Biochemist: Which surface of the target, a Mov34/MPN/PAD-1 family protein from Cohnella, does this 92-residue minibinder cover?

The target sequence is MTAIRQANMSEAAREKLIRDCLARAPYETCGILLGTIENDRLYADEHRLVRNASAEPFATFRFDPADWVRVYYDAQKNQRSIVGIFHSHPQGSPTPSALDRAGWDGWATYWIVSLADGHANVHVFGRTPWNEWTKIATNPKPR

The starting binder is LFFFLFLFSFMPKSEREKSKKPLKDFSYSIKNQKQTAKEFKKILKELEADDDDDDDDKEEKKEMKEFLKNLLKTRYGSLDEEEKMIEKLLNQ

Computed backbone of the complex, before any changes:
Amino acid sequence: MTAIRQANMSEAAREKLIRDCLARAPYETCGILLGTIENDRLYADEHRLVRNASAEPFATFRFDPADWVRVYYDAQKNQRSIVGIFHSHPQGSPTPSALDRAGWDGWATYWIVSLADGHANVHVFGRTPWNEWTKIATNPKPR
Amino acid sequence: LFFFLFLFSFMPKSEREKSKKPLKDFSYSIKNQKQTAKEFKKILKELEADDDDDDDDKEEKKEMKEFLKNLLKTRYGSLDEEEKMIEKLLNQ
Repeated sequence: MTAIRQANMSEAAREKLIRDCLARAPYETCGILLGTIENDRLYADEHRLVRNASAEPFATFRFDPADWVRVYYDAQKNQRSIVGIFHSHPQGSPTPSALDRAGWDGWATYWIVSLADGHANVHVFGRTPWNEWTKIATNPKPR
Repeated sequence: LFFFLFLFSFMPKSEREKSKKPLKDFSYSIKNQKQTAKEFKKILKELEADDDDDDDDKEEKKEMKEFLKNLLKTRYGSLDEEEKMIEKLLNQ
């Protein structure tokens, strides 16, 4: 797998993702990103929510297994590729916690939607060939 | 994982201890993937045992069962082998 060096998301797709996360605050929102990976560039054009079944949804997330199967199946049935997973931090942190990193499930990218004081930002992370976490540059220009 | 395991095998012994943190991170990721696979297997068993369904849902249930069987065979099918390789490298 080629390391992802740039993640692209249109302003409209970004705004929709943020809106869904804000609507569910202070619960952590989680789900998947759909799009394409071409060489070292990622293009995310949609997201899909997965129900957060965590026992502590204000501070952690866990994909509900049945909902995860439904969302995954729907993506494959419609010939859509999953390019990452995401969750929100309603309390503002822009980076994955140690717990988030321990729970990484082998996906190419990991997206954090930070929500703080009415401001929202999207942050993208991946792994180097040396399996070190690295922040992936985002391109503000729409695809 | 594959690139890191390849590069680790060429690393001098004196430097290997610093590289074991990424191997432990891979081990944690594999454990989480195995838990996900376990949950998917449970859902598959529940779908296989459910004989009282409405006929309208029966074709989609067959497609869902086939999807899960294929997913468990492909994406989640090599986790035991990956875990063994990591454990071998951690013990060097």

Structural biologist: It covers a helical face from Pro65 to Lys77, the stretch around Asp105, and a patch at Trp130 and Asn131. All the structures and binding effects we discuss are computed, not measured.

Biochemist: What does Phe4→Leu/Phe40→Tyr do? The binder's Phe4 rests on the target's Trp130, and Phe40 on its Trp68 and Val69.

Structural biologist: Predicted binding is greatly reduced, and no reliable complex emerges. Burying a tyrosine hydroxyl against nonpolar residues may be costly, but either edit could be responsible.

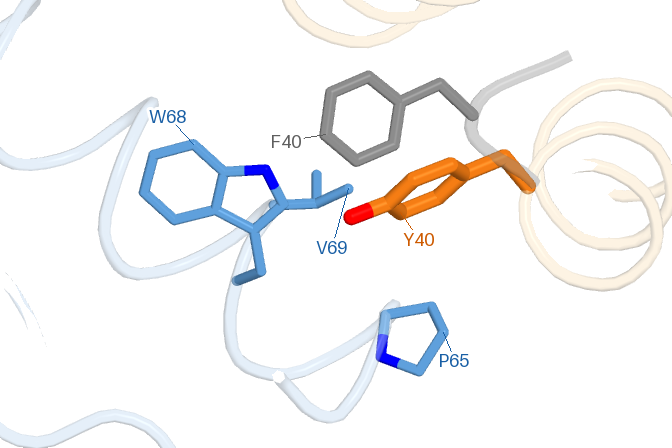
Phe40→Tyr beside Pro65, Trp68 and Val69, with the old side chain gray, the new one orange and target residues blue. Here and below, any dashes link polar atoms that lie close in one sampled model; the text goes by what most predictions agree on, which may be fewer bonds.

Biochemist: And Pro22→Ser/Asp25→Met/Tyr28→Phe/Gln33→Leu, in the binder's second helix? Pro22's backbone hydrogen-bonds to target Asn131, Asp25 and Tyr28 graze Asn131 and Ala102 respectively, and Gln33 meets Asp105.

Structural biologist: Predicted binding is essentially unchanged from the start. Ser22 bonds to Trp130's backbone, Met25 touches Asn131 and Leu33 keeps Asp105. Phe28 has no steady partner and binder Leu7 leaves Trp130, so gains and losses may cancel.

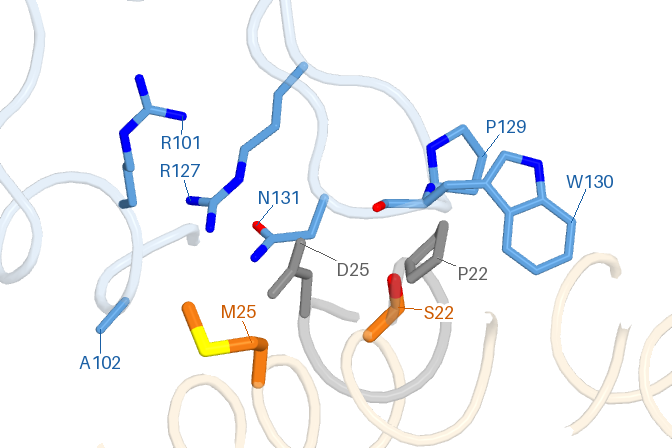
Pro22→Ser/Asp25→Met near target Arg101, Trp130 and Asn131.

Biochemist: What about Leu7→Met/Ser19→Arg/Asp25→Glu/Ser29→Gln? Leu7 touches target Trp130, Ser19 has no steady partner, Asp25 grazes Asn131, and Ser29 bonds to Trp104's backbone.

Structural biologist: Predicted affinity is higher, and this becomes the current lead. Met7 and Arg19 lie against Trp130, Glu25 forms a salt bridge with target Arg101, and Gln29 hydrogen-bonds to Arg127, Asn131 and Arg101's backbone. Longer side chains plausibly reach more polar partners, though no edit is isolated.

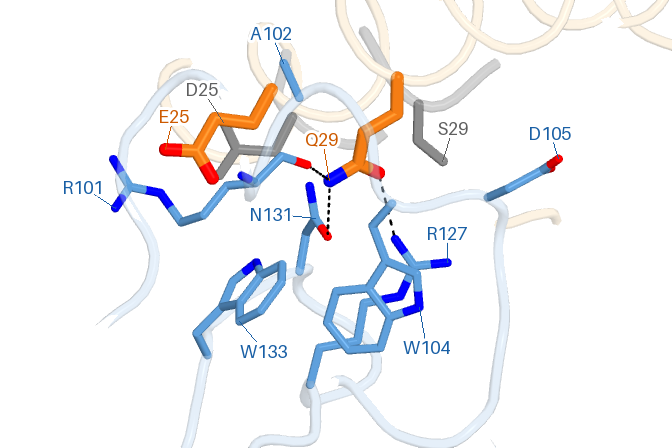
Ser29→Gln/Asp25→Glu among target Arg101, Ala102, Arg127 and Asn131.

Biochemist: From that lead, how does Phe40→Arg/Phe67→Trp fare? Phe40 covers target Trp68 and Val69, while Phe67, in the third helix, covers Tyr72, Tyr73 and Gln76.

Structural biologist: The modelled interaction gets much weaker. The binder sits differently, with Arg40 pairing with target Glu56 and Trp67 finding no lasting contact. This largely nonpolar face probably accommodates the charge, the larger ring or both poorly.

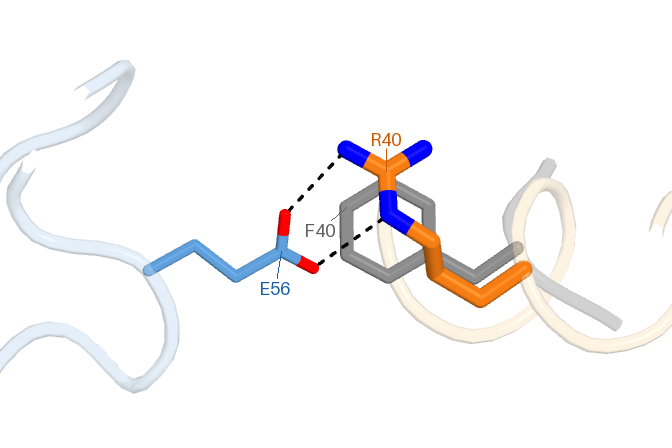
Phe40→Arg with target Glu56, the old binder overlaid on the new pose.

Biochemist: And Phe26→Val/Glu63→Asp? Phe26 touches target Asn131, and Glu63 lies against Tyr73 and hydrogen-bonds to it.

Structural biologist: Predicted affinity is about the same, so the lead stays. Val26 still reaches Asn131, and Asp63 touches Tyr73 without the bond, suggesting that neither the ring nor that bond is essential.

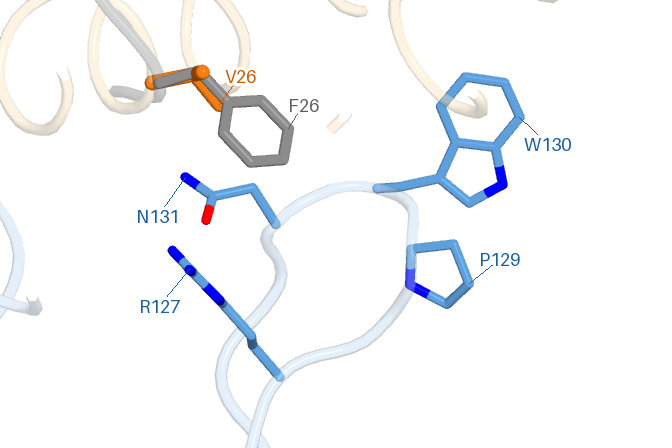
Phe26→Val near target Trp130 and Asn131.

Biochemist: Take Phe3→His/Phe26→Thr/Thr36→Phe/Arg75→Tyr. Phe3 meets target Pro129, Phe26 meets Asn131, and Thr36 skims Trp68 and Asp105. Arg75 lies against Tyr72 and Trp107 and bonds to Asp105's backbone.

Structural biologist: That is predicted to impair binding severely. With no dependable arrangement to inspect, losing Arg75's contacts or crowding position 36 are only possible explanations.

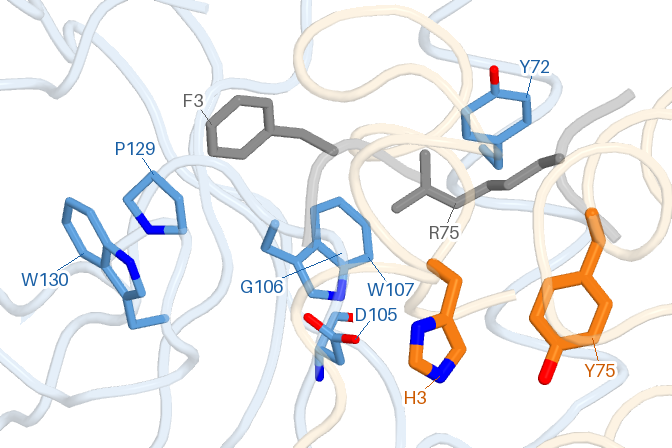
Arg75→Tyr/Phe3→His with target Tyr72, Asp105, Trp107 and Pro129.

Biochemist: What of Lys21→Pro/Leu71→Val? Lys21 has no stable target contact, and Leu71 touches Tyr72.

Structural biologist: Predicted binding holds level. Val71 retains Tyr72, so a smaller side chain seems sufficient. Pro21 meets Trp130 as binder Met7 and Met11 leave it, and the variant is not kept.

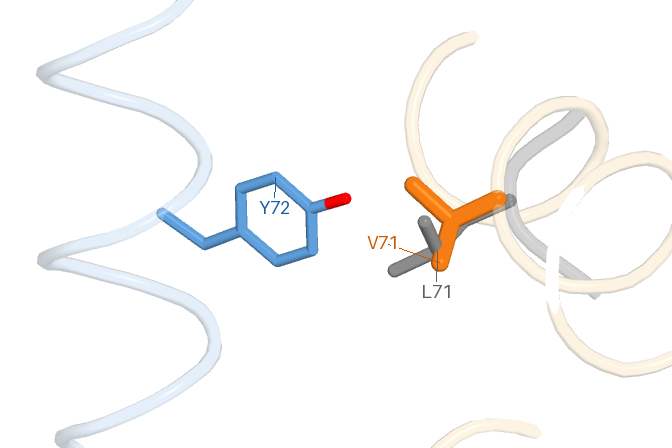
Leu71→Val beside target Tyr72.

Biochemist: And Glu25→Leu/Gln33→Met/Phe67→His/Arg75→Met? Glu25 pairs with target Arg101, Gln33 touches Asp105, Phe67 covers Tyr72, Tyr73 and Gln76, and Arg75 spans Tyr72, Asp105 and Trp107.

Structural biologist: Predicted affinity is far lower. Leu25 touches Ala102 and Asn131 but cannot form the salt bridge. Met33 keeps Asp105, His67 loses Tyr72, and Met75 retains only Trp107. Lost polar bonds and poorer coverage of Tyr72 may both contribute.

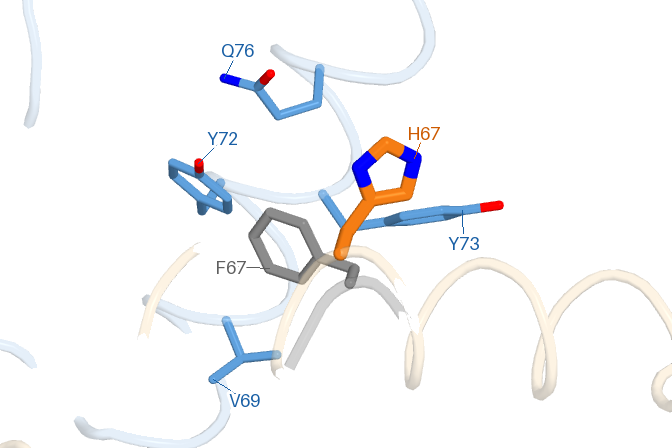
Phe67→His with target Tyr72, Tyr73 and Gln76.

Biochemist: How about Phe4→Leu/Met64→Arg/Phe67→Ile/Leu71→Phe? Phe4 sits on target Trp130, Met64 on Val69 and Tyr73, Phe67 on both tyrosines and Gln76, and Leu71 on Tyr72.

Structural biologist: These edits are predicted to diminish binding sharply. Arg64 loses Val69, yet Leu4, Ile67 and Phe71 keep the old partners, so contacts explain little. A charge beside the nonpolar patch, or a poorer fit without the ring at 67, might matter.

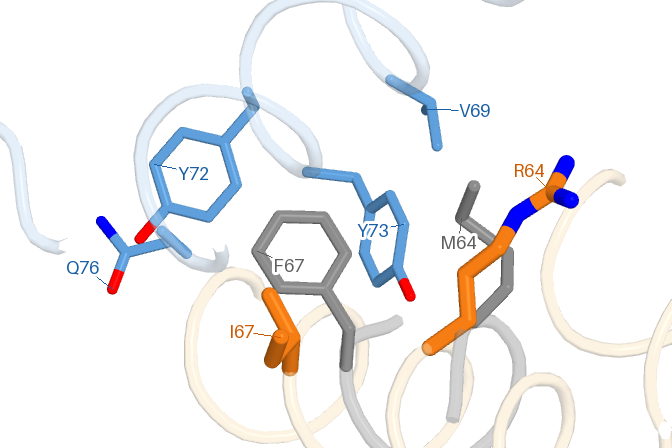
Phe67→Ile/Met64→Arg near target Val69, Tyr72, Tyr73 and Gln76.

Biochemist: What happens with Gln33→Arg/Leu71→Val? Gln33 contacts target Asp105, and Leu71 contacts Tyr72.

Structural biologist: Predicted binding is improved, and both edits enter the current lead. Arg33 forms a salt bridge with Asp105, Val71 keeps Tyr72, and binder Glu60 gains bonds to target Tyr73 and Lys77. The new charge pair may help, although Arg33 never appears without Val71.

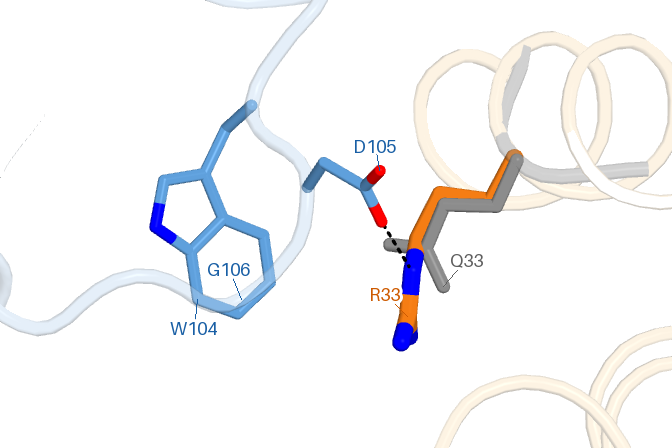
Gln33→Arg beside target Trp104, Asp105 and Gly106.

Biochemist: And Pro22→Asn/Ile43→Val/Lys65→Ile/Lys84→Ala? Pro22's backbone bonds to target Asn131, Ile43 covers Pro65, Ala66 and Val69, and neither lysine steadily touches the target.

Structural biologist: The modelled interaction is about as strong as the new lead's. Asn22 bonds to Trp130's backbone, Val43 preserves the same nonpolar contacts, and the other two remain off the interface, which may explain the tolerance.

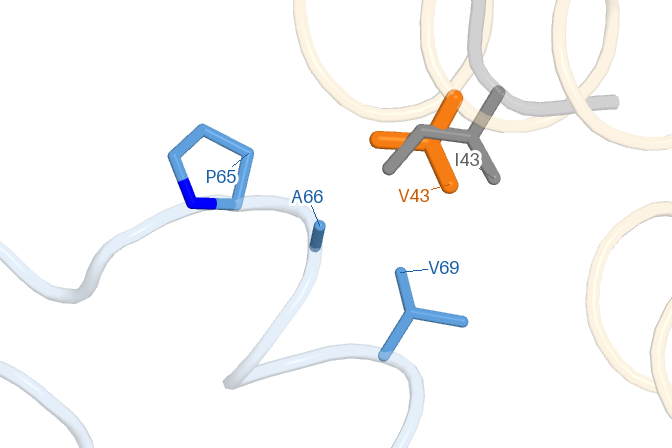
Ile43→Val against target Pro65, Ala66 and Val69.

Biochemist: What does Met7→Trp/Pro22→Leu do? Met7 rests on target Trp130, and Pro22 has that bond to Asn131.

Structural biologist: It leaves predicted affinity much the same. Trp7 only brushes Trp130, while Leu22 lies against Trp130 and Glu132. Neighbouring binder residues trade contacts, suggesting an adaptable patch.

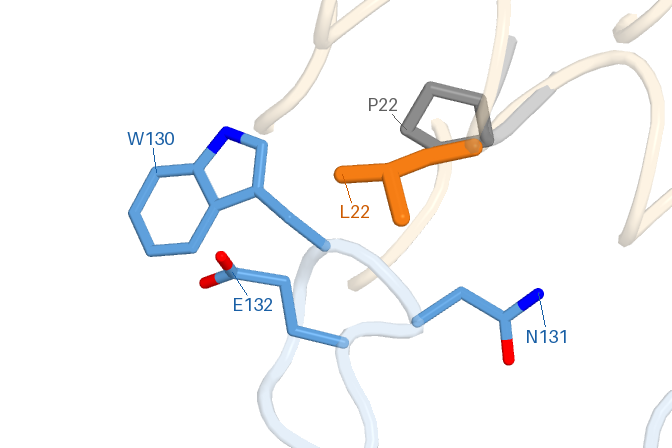
Pro22→Leu near target Trp130, Asn131 and Glu132.

Biochemist: And Pro22→Gln/Ile43→Val, again changing the residues at target Asn131 and at Pro65, Ala66 and Val69?

Structural biologist: No clear change in binding is predicted. Gln22 hydrogen-bonds to target Glu132, and Val43 keeps its partners, so isoleucine's extra carbon appears dispensable.

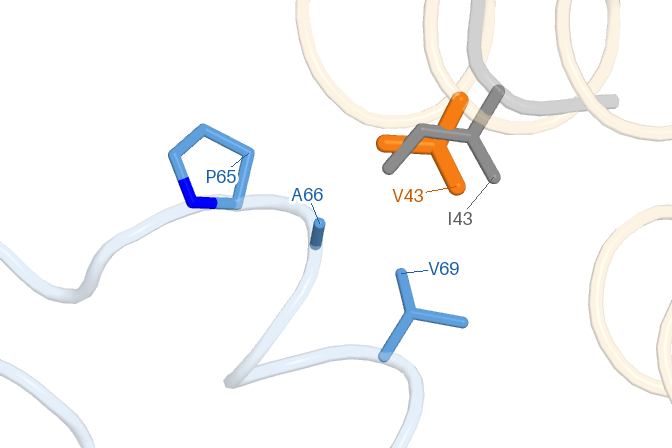
Ile43→Val with target Pro65, Ala66 and Val69.

Biochemist: Consider Phe4→Trp/Phe26→Leu/Arg33→Leu/Glu39→Ala. The phenylalanines touch target Trp130 and Asn131 respectively, Arg33 pairs with Asp105, and Glu39 pairs with Arg62 while touching Pro65.

Structural biologist: Predicted binding is effectively unchanged. Both salt bridges go, though Leu26, Leu33 and Ala39 stay in contact. Trp4 spreads over target Arg127, Pro129 and Asn131 and bonds to Thr128's backbone. Either that compensates, or those bridges contribute little.

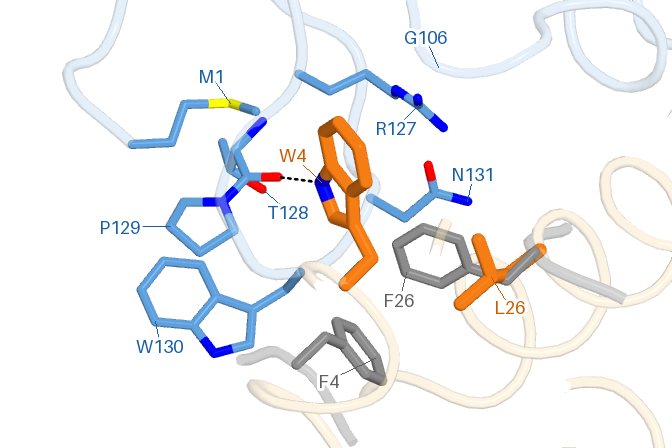
Phe4→Trp/Phe26→Leu near target Arg127, Thr128, Pro129 and Asn131, the old binder overlaid on the new pose.

Biochemist: What about Phe4→Glu/Arg19→Ser/Pro22→Val/Thr36→Arg? Phe4 and Arg19 contact target Trp130, Pro22 bonds to Asn131, and Thr36 skims Trp68 and Asp105.

Structural biologist: Expected affinity stays level. Glu4 pairs with Arg127, Arg36 pairs with Asp105, and Val22 meets Trp130, which Ser19 hardly reaches. The new salt bridges may only repay the cost of stripping water from their charges.

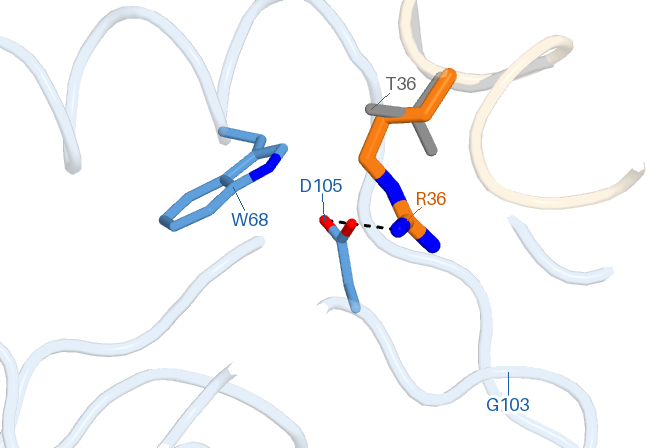
Thr36→Arg beside target Trp68, Gly103 and Asp105.

Biochemist: And Arg19→Lys/Glu63→Asp/Phe67→Leu/Arg75→Phe? Arg19 touches target Trp130, Glu63 bonds to Tyr73, and Phe67 covers the tyrosines and Gln76. Arg75 lies on Tyr72 and Trp107, now bonding to both Asp105's backbone and its side chain.

Structural biologist: The modelled interaction becomes far weaker, with no trustworthy placement of the binder. Since Asp63 and a change at 19 are tolerated elsewhere, suspicion falls on positions 67 and 75.

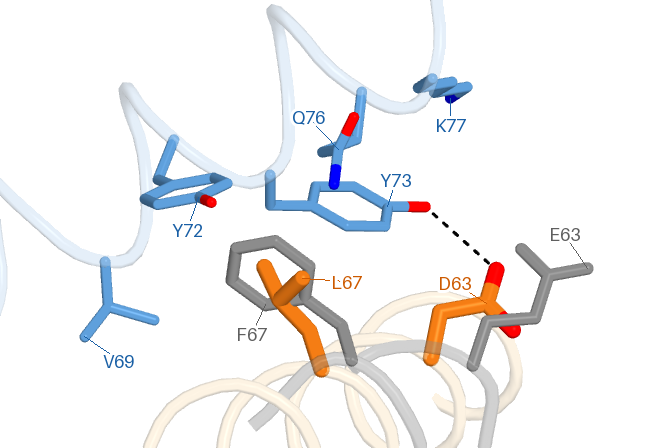
Phe67→Leu/Glu63→Asp with target Tyr72, Tyr73, Gln76 and Lys77.

Biochemist: How does Phe3→Trp/Phe4→Leu/Arg33→Glu/Glu63→Asp fare? Both phenylalanines touch target Trp130, Phe3 also meets Pro129, Arg33 pairs with Asp105, and Glu63 bonds to Tyr73.

Structural biologist: Predicted binding is reduced. Leu4 meets Pro129 and Trp130 and Asp63 touches Tyr73, but Trp3 disengages and binder Gln29 loses its hydrogen bonds. Glu33 sits against Asp105, so repulsion between acids is a plausible contributor.

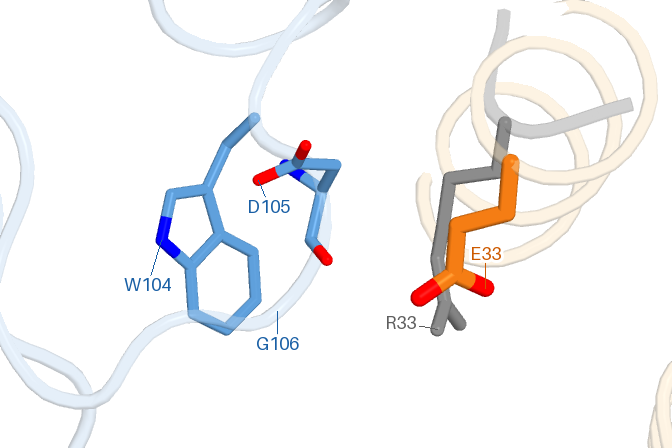
Arg33→Glu beside target Trp104, Asp105 and Gly106.

Biochemist: And Ser14→Ala/Lys41→Arg, where neither original residue has a steady target partner?

Structural biologist: Computed affinity hardly moves, presumably because the replacements also stay clear of the interface.

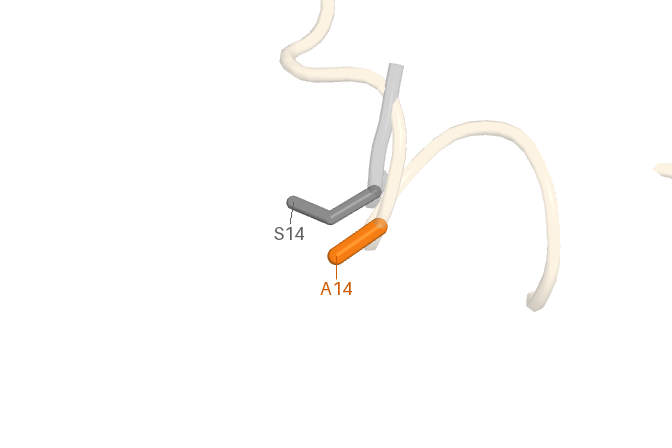
Ser14→Ala, with no target residue near enough to draw.

Biochemist: What of Phe4→Tyr/Met11→Glu/Glu39→Asp/Leu68→Phe? Phe4 and Met11 touch target Trp130, Glu39 meets Arg62 and Pro65, and binder Leu68 rests on Val69.

Structural biologist: Predicted binding remains comparable. Tyr4 keeps Trp130, Asp39 keeps the salt bridge, and Phe68 adds Tyr72 and Tyr73. That gain may be offset as Glu11, Met7 and Arg19 come away from Trp130.

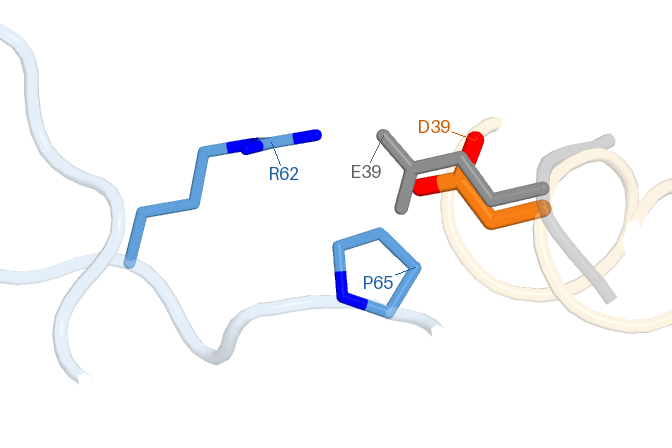
Glu39→Asp near target Arg62 and Pro65.

Biochemist: Which design is best overall?

Structural biologist: The one carrying Leu7→Met/Ser19→Arg/Asp25→Glu/Ser29→Gln/Gln33→Arg/Leu71→Val. Its predicted affinity is far higher than the starting binder's, and its interface is modelled with confidence.

Its sequence is LFFFLFMFSFMPKSEREKRKKPLKEFSYQIKNRKQTAKEFKKILKELEADDDDDDDDKEEKKEMKEFLKNVLKTRYGSLDEEEKMIEKLLNQ

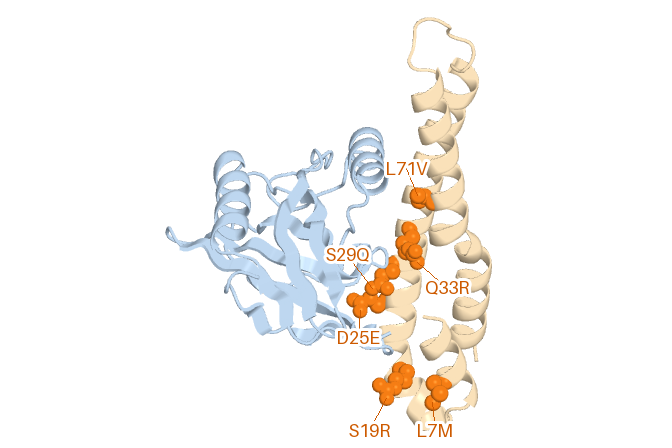
The final complex, with the target pale blue, the binder pale orange and side chains that differ from the start as orange spheres.

Biochemist: So what does this target want from a binder?

Structural biologist: The predictions favor phenylalanines at binder positions 40 and 67 against the target's Trp68, Val69, Tyr72 and Tyr73, plus Arg75, which can both lie against aromatic rings and bond to Asp105. Every variant replacing one of these has much weaker predicted binding, though always alongside other edits. Nearby, nonpolar residues of differing size fit at 43, 68 and 71.

Around target Arg101 and Asp105, they favor long, complementary polar side chains: Glu25, Gln29 and Arg33, although leucine at 33 can be accommodated. Binder positions 4, 22 and 26, near Trp130 and Asn131, accept varied residues, but Leu4 appears only in variants with lower predicted affinity. The predictions argue against an acid facing Asp105, and against adding charge or polarity at 40, 64 or 67, where the binder covers the target's nonpolar face.